# Side-chain changes in a nanobody against a Salmonella cytoplasmic protein

The site on this target, a cytoplasmic protein from Salmonella enterica, poses a mixed chemical problem. Its strands and loops present leucine, valine and tyrosine side chains among charged groups and backbone amides, so a binder has to cover nonpolar surface without leaving buried polar atoms unpaired. All structures and outcomes here are computed predictions, and none comes from an assay.

Target sequence: MRDIVTFSADNAGPEPDGIKIRPCKYAVAQTGYLVSAAEFEFVPLWRFYCLHCDRPVKLVMAQGQEPAHFMHVDNDLSDIAGTCPFVLKA

Starting nanobody (VHH) sequence: QVQLVESGGGLVQAGGSLRLSCAASGRTSSIGISGWFRQAPGKEREFVAVVSWNGDITDYAHSVKGRFTISRDNAKNTVYLQMNSLKPEDTAVYYCAVNSRIGPYDWKKYWGQGTQVTVSS

Residues are numbered sequentially along each chain, not by an antibody scheme. Each trial mutates the working design, meaning the best design so far, and is compared with it.

## Trial 1: S52L and W53Y

In the binder's CDR2, Ser52 rests against target Leu34 and Trp53 against target Tyr33. With S52L and W53Y, the variant comes out behind in the prediction, and the starting design stays. No reliable binding arrangement emerges, so contacts cannot show which mutation is responsible.

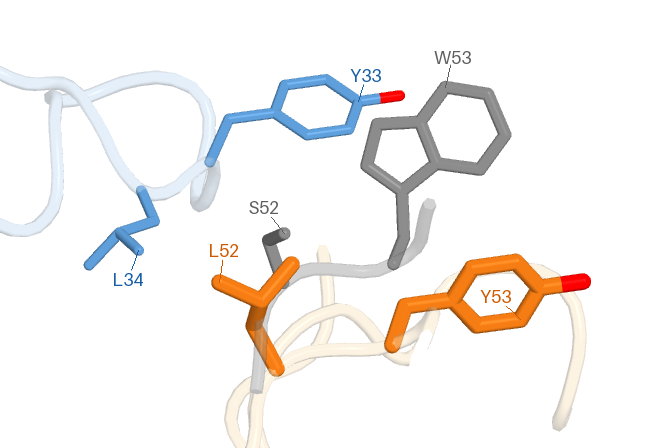
S52L and W53Y near target Tyr33 and Leu34, with old side chains in gray, new ones in orange and target residues in blue. Each close-up shows one of several predicted models, with close polar atoms joined by dashes; only those that persist from model to model count as bonds in the text.

## Trial 2: G32D

G32D adds a carboxylate in CDR1, where the binder's Gly32 only grazes target Gly32, Tyr33 and Leu34. The variant is predicted to bind more weakly and is dropped. Its placement is uncertain, but a charge may be costly to strip of water beside these uncharged residues.

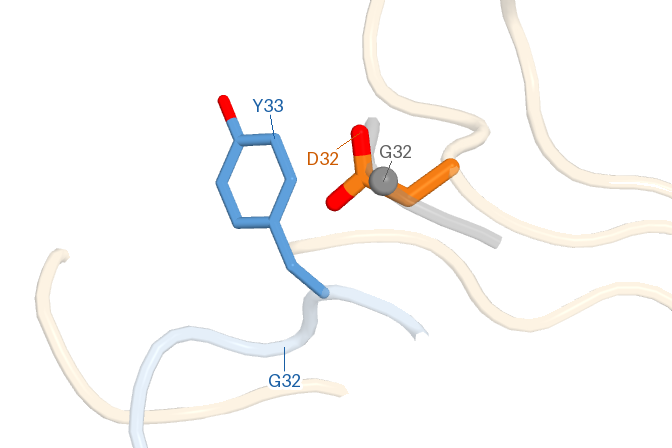
G32D beside target Gly32 and Tyr33.

## Trial 3: G32Y and I33M

G32Y replaces the same glycine, while I33M changes the binder's Ile33, which lies against target Val28, Tyr33 and Leu34. The pair falls behind in the prediction and is not kept. The complex is poorly defined. A tyrosine may be too large for the glycine's space, though its effect cannot be separated from the methionine's.

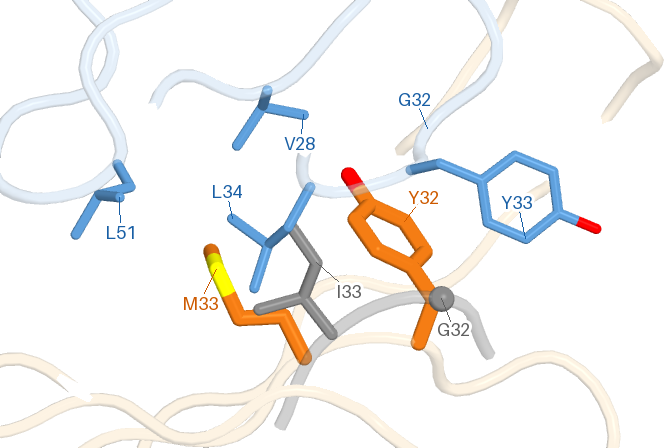
G32Y and I33M with target Val28, Gly32, Tyr33, Leu34 and Leu51.

## Trial 4: I57S

The binder's Ile57, in CDR2, contacts target Tyr26 and Leu34. Predicted binding is weaker with I57S, leaving the working design unchanged. The variant has no dependable pose, but a small polar serine would plausibly cover these two side chains less well.

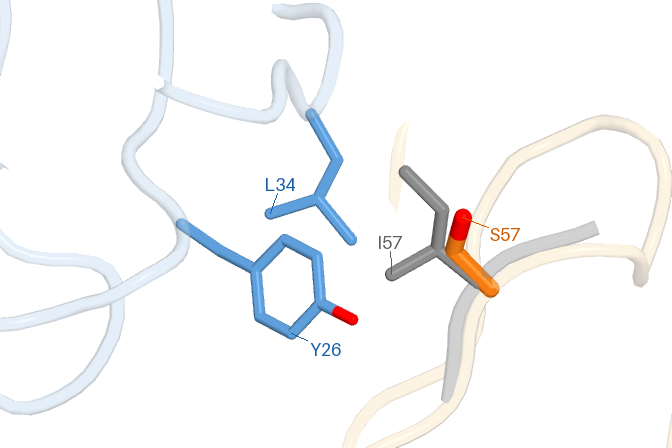
I57S, laid onto the earlier design's pose, near target Tyr26 and Leu34.

## Trial 5: I33F and R101S

I33F replaces the isoleucine that meets target Val28, Tyr33 and Leu34, and R101S shortens a CDR3 arginine that brushes target Thr31. This variant comes out ahead in the prediction and becomes the working design.

The new Phe33 contacts target Val28 and Leu34, and the new Ser101 hydrogen-bonds to the backbone of target Thr31. The binder's Ile57 also reaches target Val35. The ring may fill the nonpolar patch better, although this trial does not isolate either mutation.

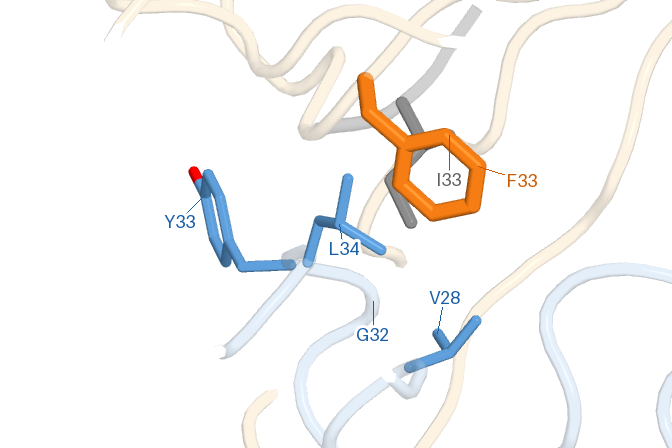
I33F among target Val28, Gly32, Tyr33 and Leu34.

## Trial 6: G32S and I57V

G32S alters the glycine that skims target Gly32, Tyr33 and Leu34, and I57V trims the isoleucine on target Tyr26, Leu34 and Val35. The result is predicted to bind more tightly, and both mutations carry forward.

The binder's Ser32 hydrogen-bonds to the backbone of target Gly32 and lies against target Tyr33, while Val57 still covers target Tyr26 and Leu34. Elsewhere, the binder's Phe33 gains target Leu51 and its Phe37 gains target His52 and Pro85, as some other contacts lapse. Serine may suit position 32 because it is both small and uncharged, and valine keeps position 57 nonpolar, but the credit belongs to the pair.

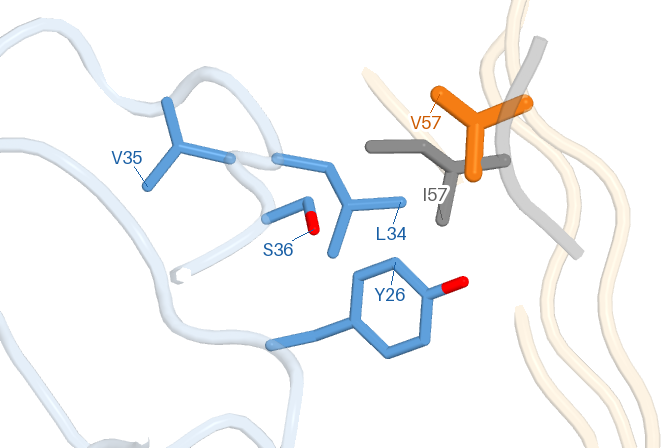
I57V with target Tyr26, Leu34, Val35 and Ser36.

## Trial 7: V50P

V50P replaces the binder's Val50, a CDR2 residue touching target Leu34. The variant comes out far behind in the prediction and is discarded. No trustworthy pose is found. Proline lacks an amide hydrogen and restricts the backbone, so it may distort the strand leading into the loop.

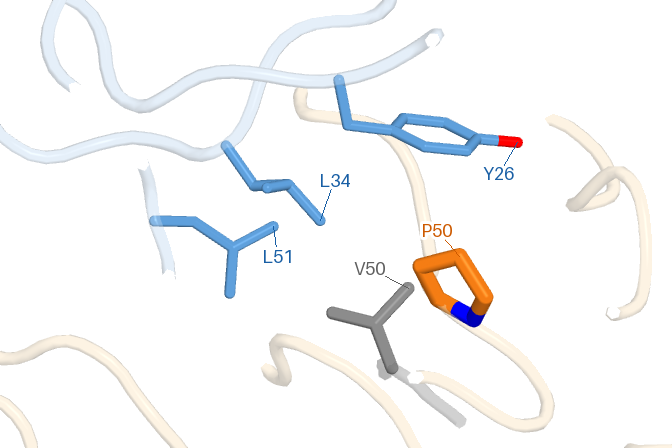
V50P near target Tyr26, Leu34 and Leu51.

## Trial 8: K109R

The binder's Lys109, in CDR3, forms a salt bridge with target Asp54, hydrogen-bonds to the backbone of target Leu51 and lies along target His52. With K109R, the design is predicted to bind far more weakly, so lysine stays.

Arginine keeps the salt bridge but loses the other contacts, and the nanobody shifts. Its Phe37 leaves target His52 and Pro85, and its Arg45 loses a hydrogen bond to that histidine. Positive charge alone appears insufficient, perhaps because the broad guanidinium group cannot sit where the lysine's amine does.

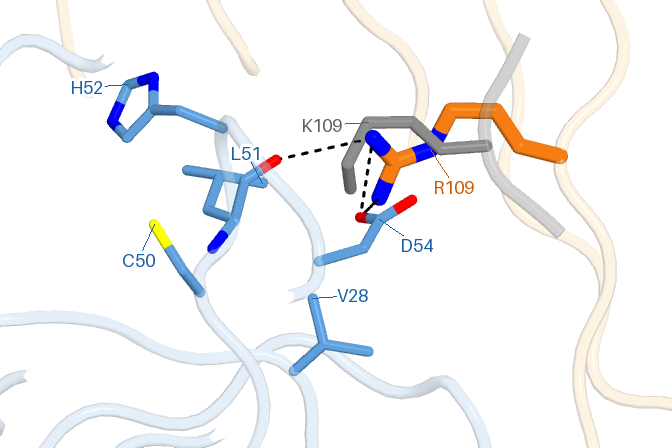
K109R with target Leu51, His52 and Asp54.

## Trial 9: S101I

S101I changes the binder's Ser101, which by now makes only marginal contact with target Thr31. The mutation comes out ahead in the prediction and joins the working design.

The isoleucine settles against target Gly32 and Tyr33, and this added nonpolar contact is the likely reason. The binder's Val50 also gains target Tyr26, and its Glu44 hydrogen-bonds to the backbone of target Lys89. Its Lys65 moves near target Lys25, a possible repulsion that does not cancel the gain.

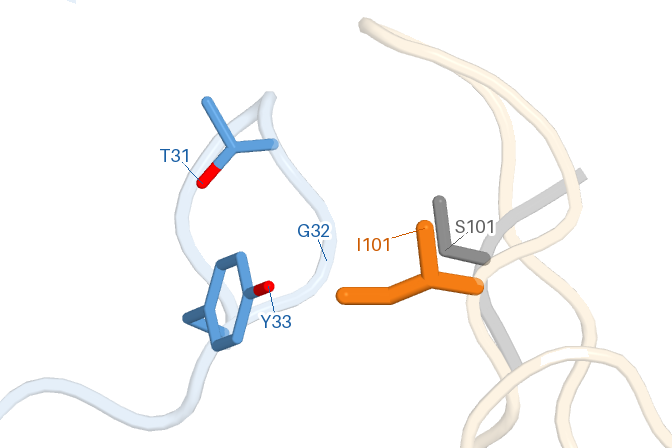
S101I beside target Thr31, Gly32 and Tyr33.

## Trial 10: D59W and Y105T

D59W replaces a CDR2 aspartate that pairs with target Lys25 and hydrogen-bonds to target Tyr26. Y105T replaces a CDR3 tyrosine resting on target Gln30 and Thr31. Together they are predicted to weaken binding, and neither is retained.

The tryptophan spreads over target Cys24, Lys25, Tyr26, Leu51 and Phe86, whereas the threonine scarcely reaches target Gln30. The broader contact at position 59 may fail to offset the lost tyrosine packing, or may carry a cost of its own.

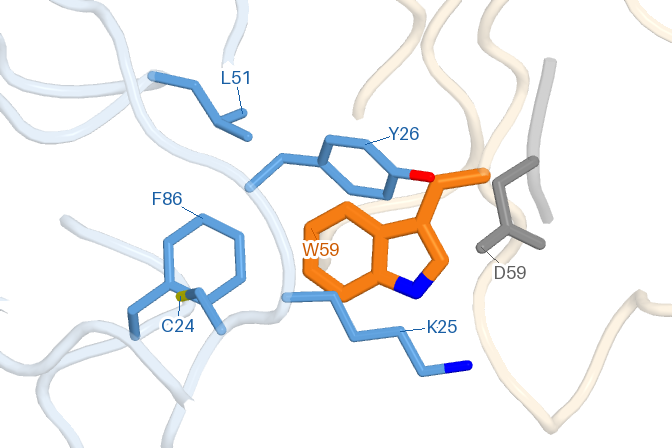
D59W with target Cys24, Lys25, Tyr26, Leu51 and Phe86.

## Trial 11: F33S and I101R

F33S removes the ring that contacts target Val28, Leu34 and Leu51, and I101R restores arginine where isoleucine meets target Gly32 and Tyr33. The prediction puts this variant far behind, and it is set aside.

The serine hardly touches target Leu34. The arginine keeps the isoleucine's partners and adds hydrogen bonds to target Tyr33 and the Thr31 backbone. Uncovering the nonpolar patch therefore seems the likelier cause, though both mutations may contribute.

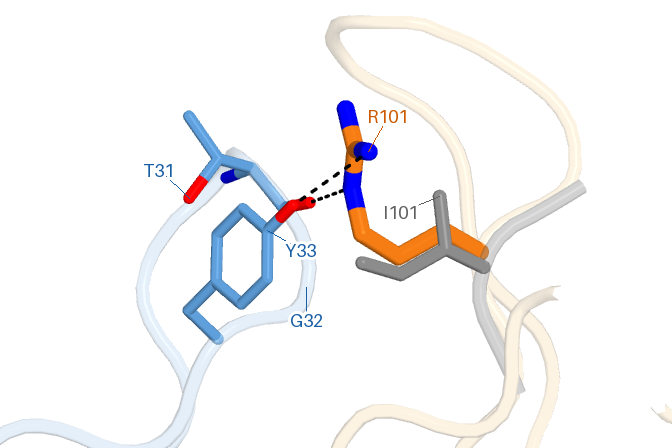
I101R near target Thr31, Gly32 and Tyr33.

## Trial 12: W107Y and K109T

W107Y changes the CDR3 tryptophan lying on target Val28, Gly32 and Tyr49, while K109T shortens the lysine that engages target Leu51, His52 and Asp54. Predicted binding is far weaker, and the working design stands.

The tyrosine retains the tryptophan's partners, and both new residues hydrogen-bond to target Asp54. However, the lysine's salt bridge, backbone hydrogen bond and packing are gone. That loss could explain the result, in line with trial 8, but the smaller ring may also matter.

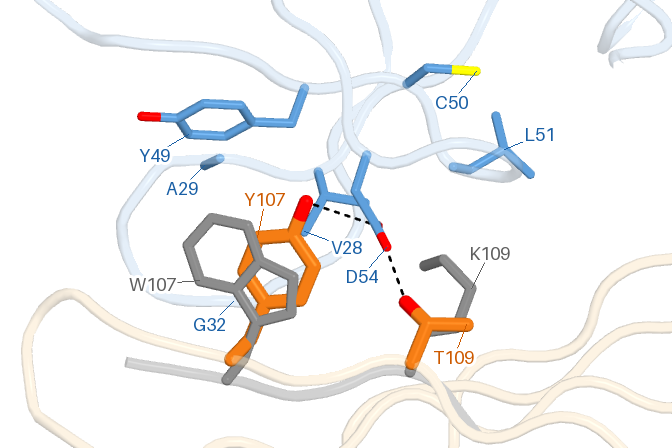
W107Y and K109T with target Val28, Gly32, Tyr49, Leu51 and Asp54.

## Trial 13: F33M and S52H

F33M replaces the phenylalanine on target Val28, Leu34 and Leu51, and S52H enlarges a serine that now only skims target Leu34. The pair comes out far behind in the prediction and is rejected.

Both new residues contact target Leu34, and the methionine keeps target Val28 but misses Leu51. The binder moves, and its Phe37 loses target Leu51, His52 and Pro85. Either the missing phenyl ring or the histidine's bulk could drive this rearrangement.

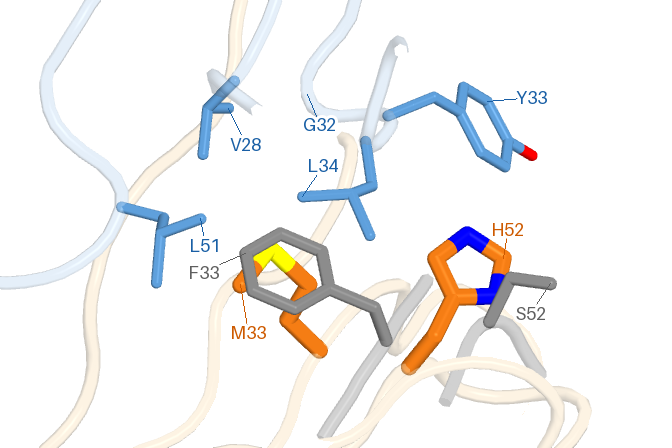
F33M and S52H among target Val28, Tyr33, Leu34 and Leu51.

## Trial 14: V50K and D59T

V50K introduces a charge where valine meets target Tyr26 and Leu34, and D59T replaces the aspartate bonded to target Lys25 and Tyr26. The variant is predicted to bind far more weakly and is not adopted. Its position on the target is unresolved. A lysine pressed against nonpolar surface is a plausible cause, but it is not tested alone.

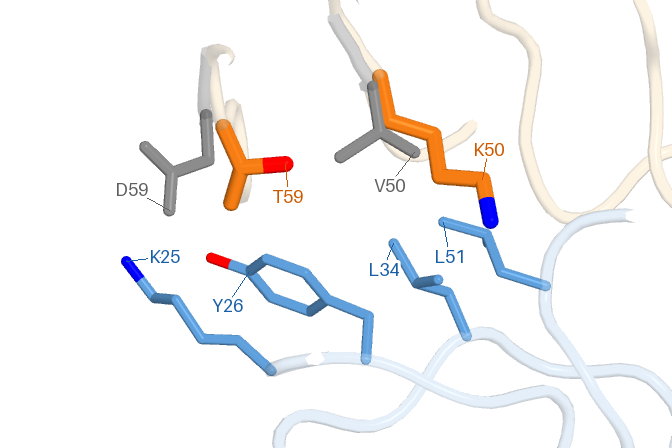
V50K and D59T, laid onto the earlier design's pose, with target Lys25, Tyr26, Leu34 and Leu51.

## Trial 15: F33I

F33I returns the binder's Phe33, in contact with target Val28, Leu34 and Leu51, to its starting identity. The design comes out far behind in the prediction, so phenylalanine remains.

Like methionine, isoleucine reaches target Val28 and Leu34 but not Leu51, and the binder's Phe37 again loses target Leu51, His52 and Pro85. This single mutation isolates the value of Phe33 in the working design. Its ring probably spans the patch in a way that also seats the framework.

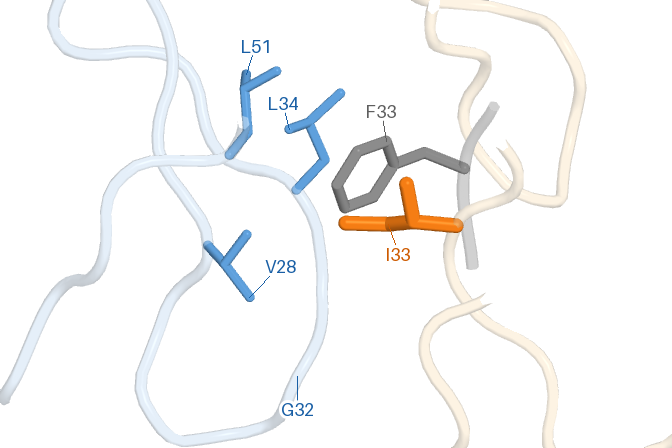
F33I with target Val28, Gly32, Leu34 and Leu51.

## Trial 16: D59G

D59G removes the binder side chain that forms a salt bridge with target Lys25 and a hydrogen bond with target Tyr26. The variant comes out about level in the prediction, and the working design keeps Asp59. Glycine makes only slight contact with target Tyr26. The aspartate's bonds apparently add little overall, perhaps because water satisfies these groups nearly as well.

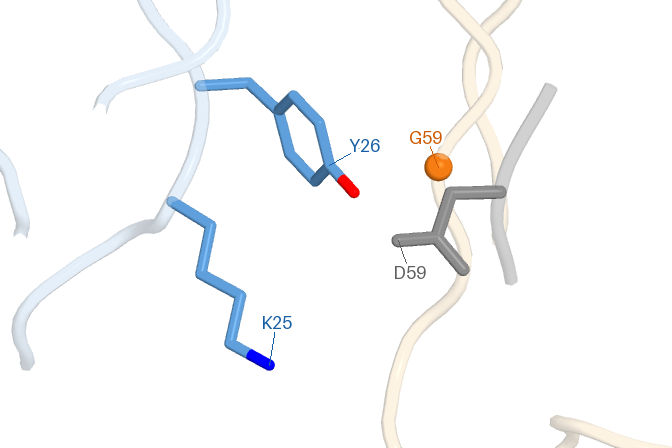
D59G beside target Lys25 and Tyr26.

## The final design

The best design overall is the one from trial 9, carrying G32S, I33F, I57V and R101I relative to the start. It comes out far ahead of the starting nanobody in the prediction, with a confidently modelled interface.

Final sequence: QVQLVESGGGLVQAGGSLRLSCAASGRTSSISFSGWFRQAPGKEREFVAVVSWNGDVTDYAHSVKGRFTISRDNAKNTVYLQMNSLKPEDTAVYYCAVNSIIGPYDWKKYWGQGTQVTVSS

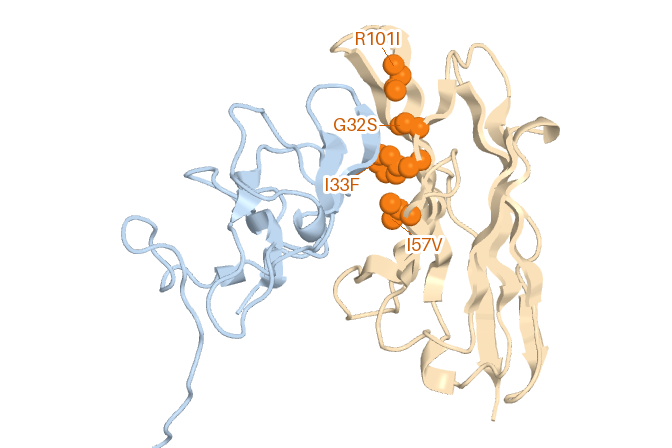
The whole final complex, with the target in pale blue, the binder in pale orange and side chains that differ from the start as orange spheres.

## What this target wants from a binder

The predictions favor phenylalanine at binder position 33, spanning target Val28, Leu34 and Leu51, and lysine at 109, engaging target Asp54, His52 and the Leu51 backbone. They also favor isoleucine at binder position 101, against target Gly32 and Tyr33, and compact nonpolar side chains at 50 and 57, over target Tyr26 and Leu34. The binder's Ser32, Tyr105 and Trp107 belong to the preferred interface too, although their support comes only from paired mutations. Its Asp59 appears dispensable despite the salt bridge.

On the binder, the predictions disfavor aspartate at 32, proline at 50 and serine at 57, and less certainly a bulky ring at 32 or lysine at 50. They also weigh against two seemingly conservative mutations, F33I and K109R, each of which gives up a contact with target Leu51 and draws the framework's Phe37 away from target His52 and Pro85.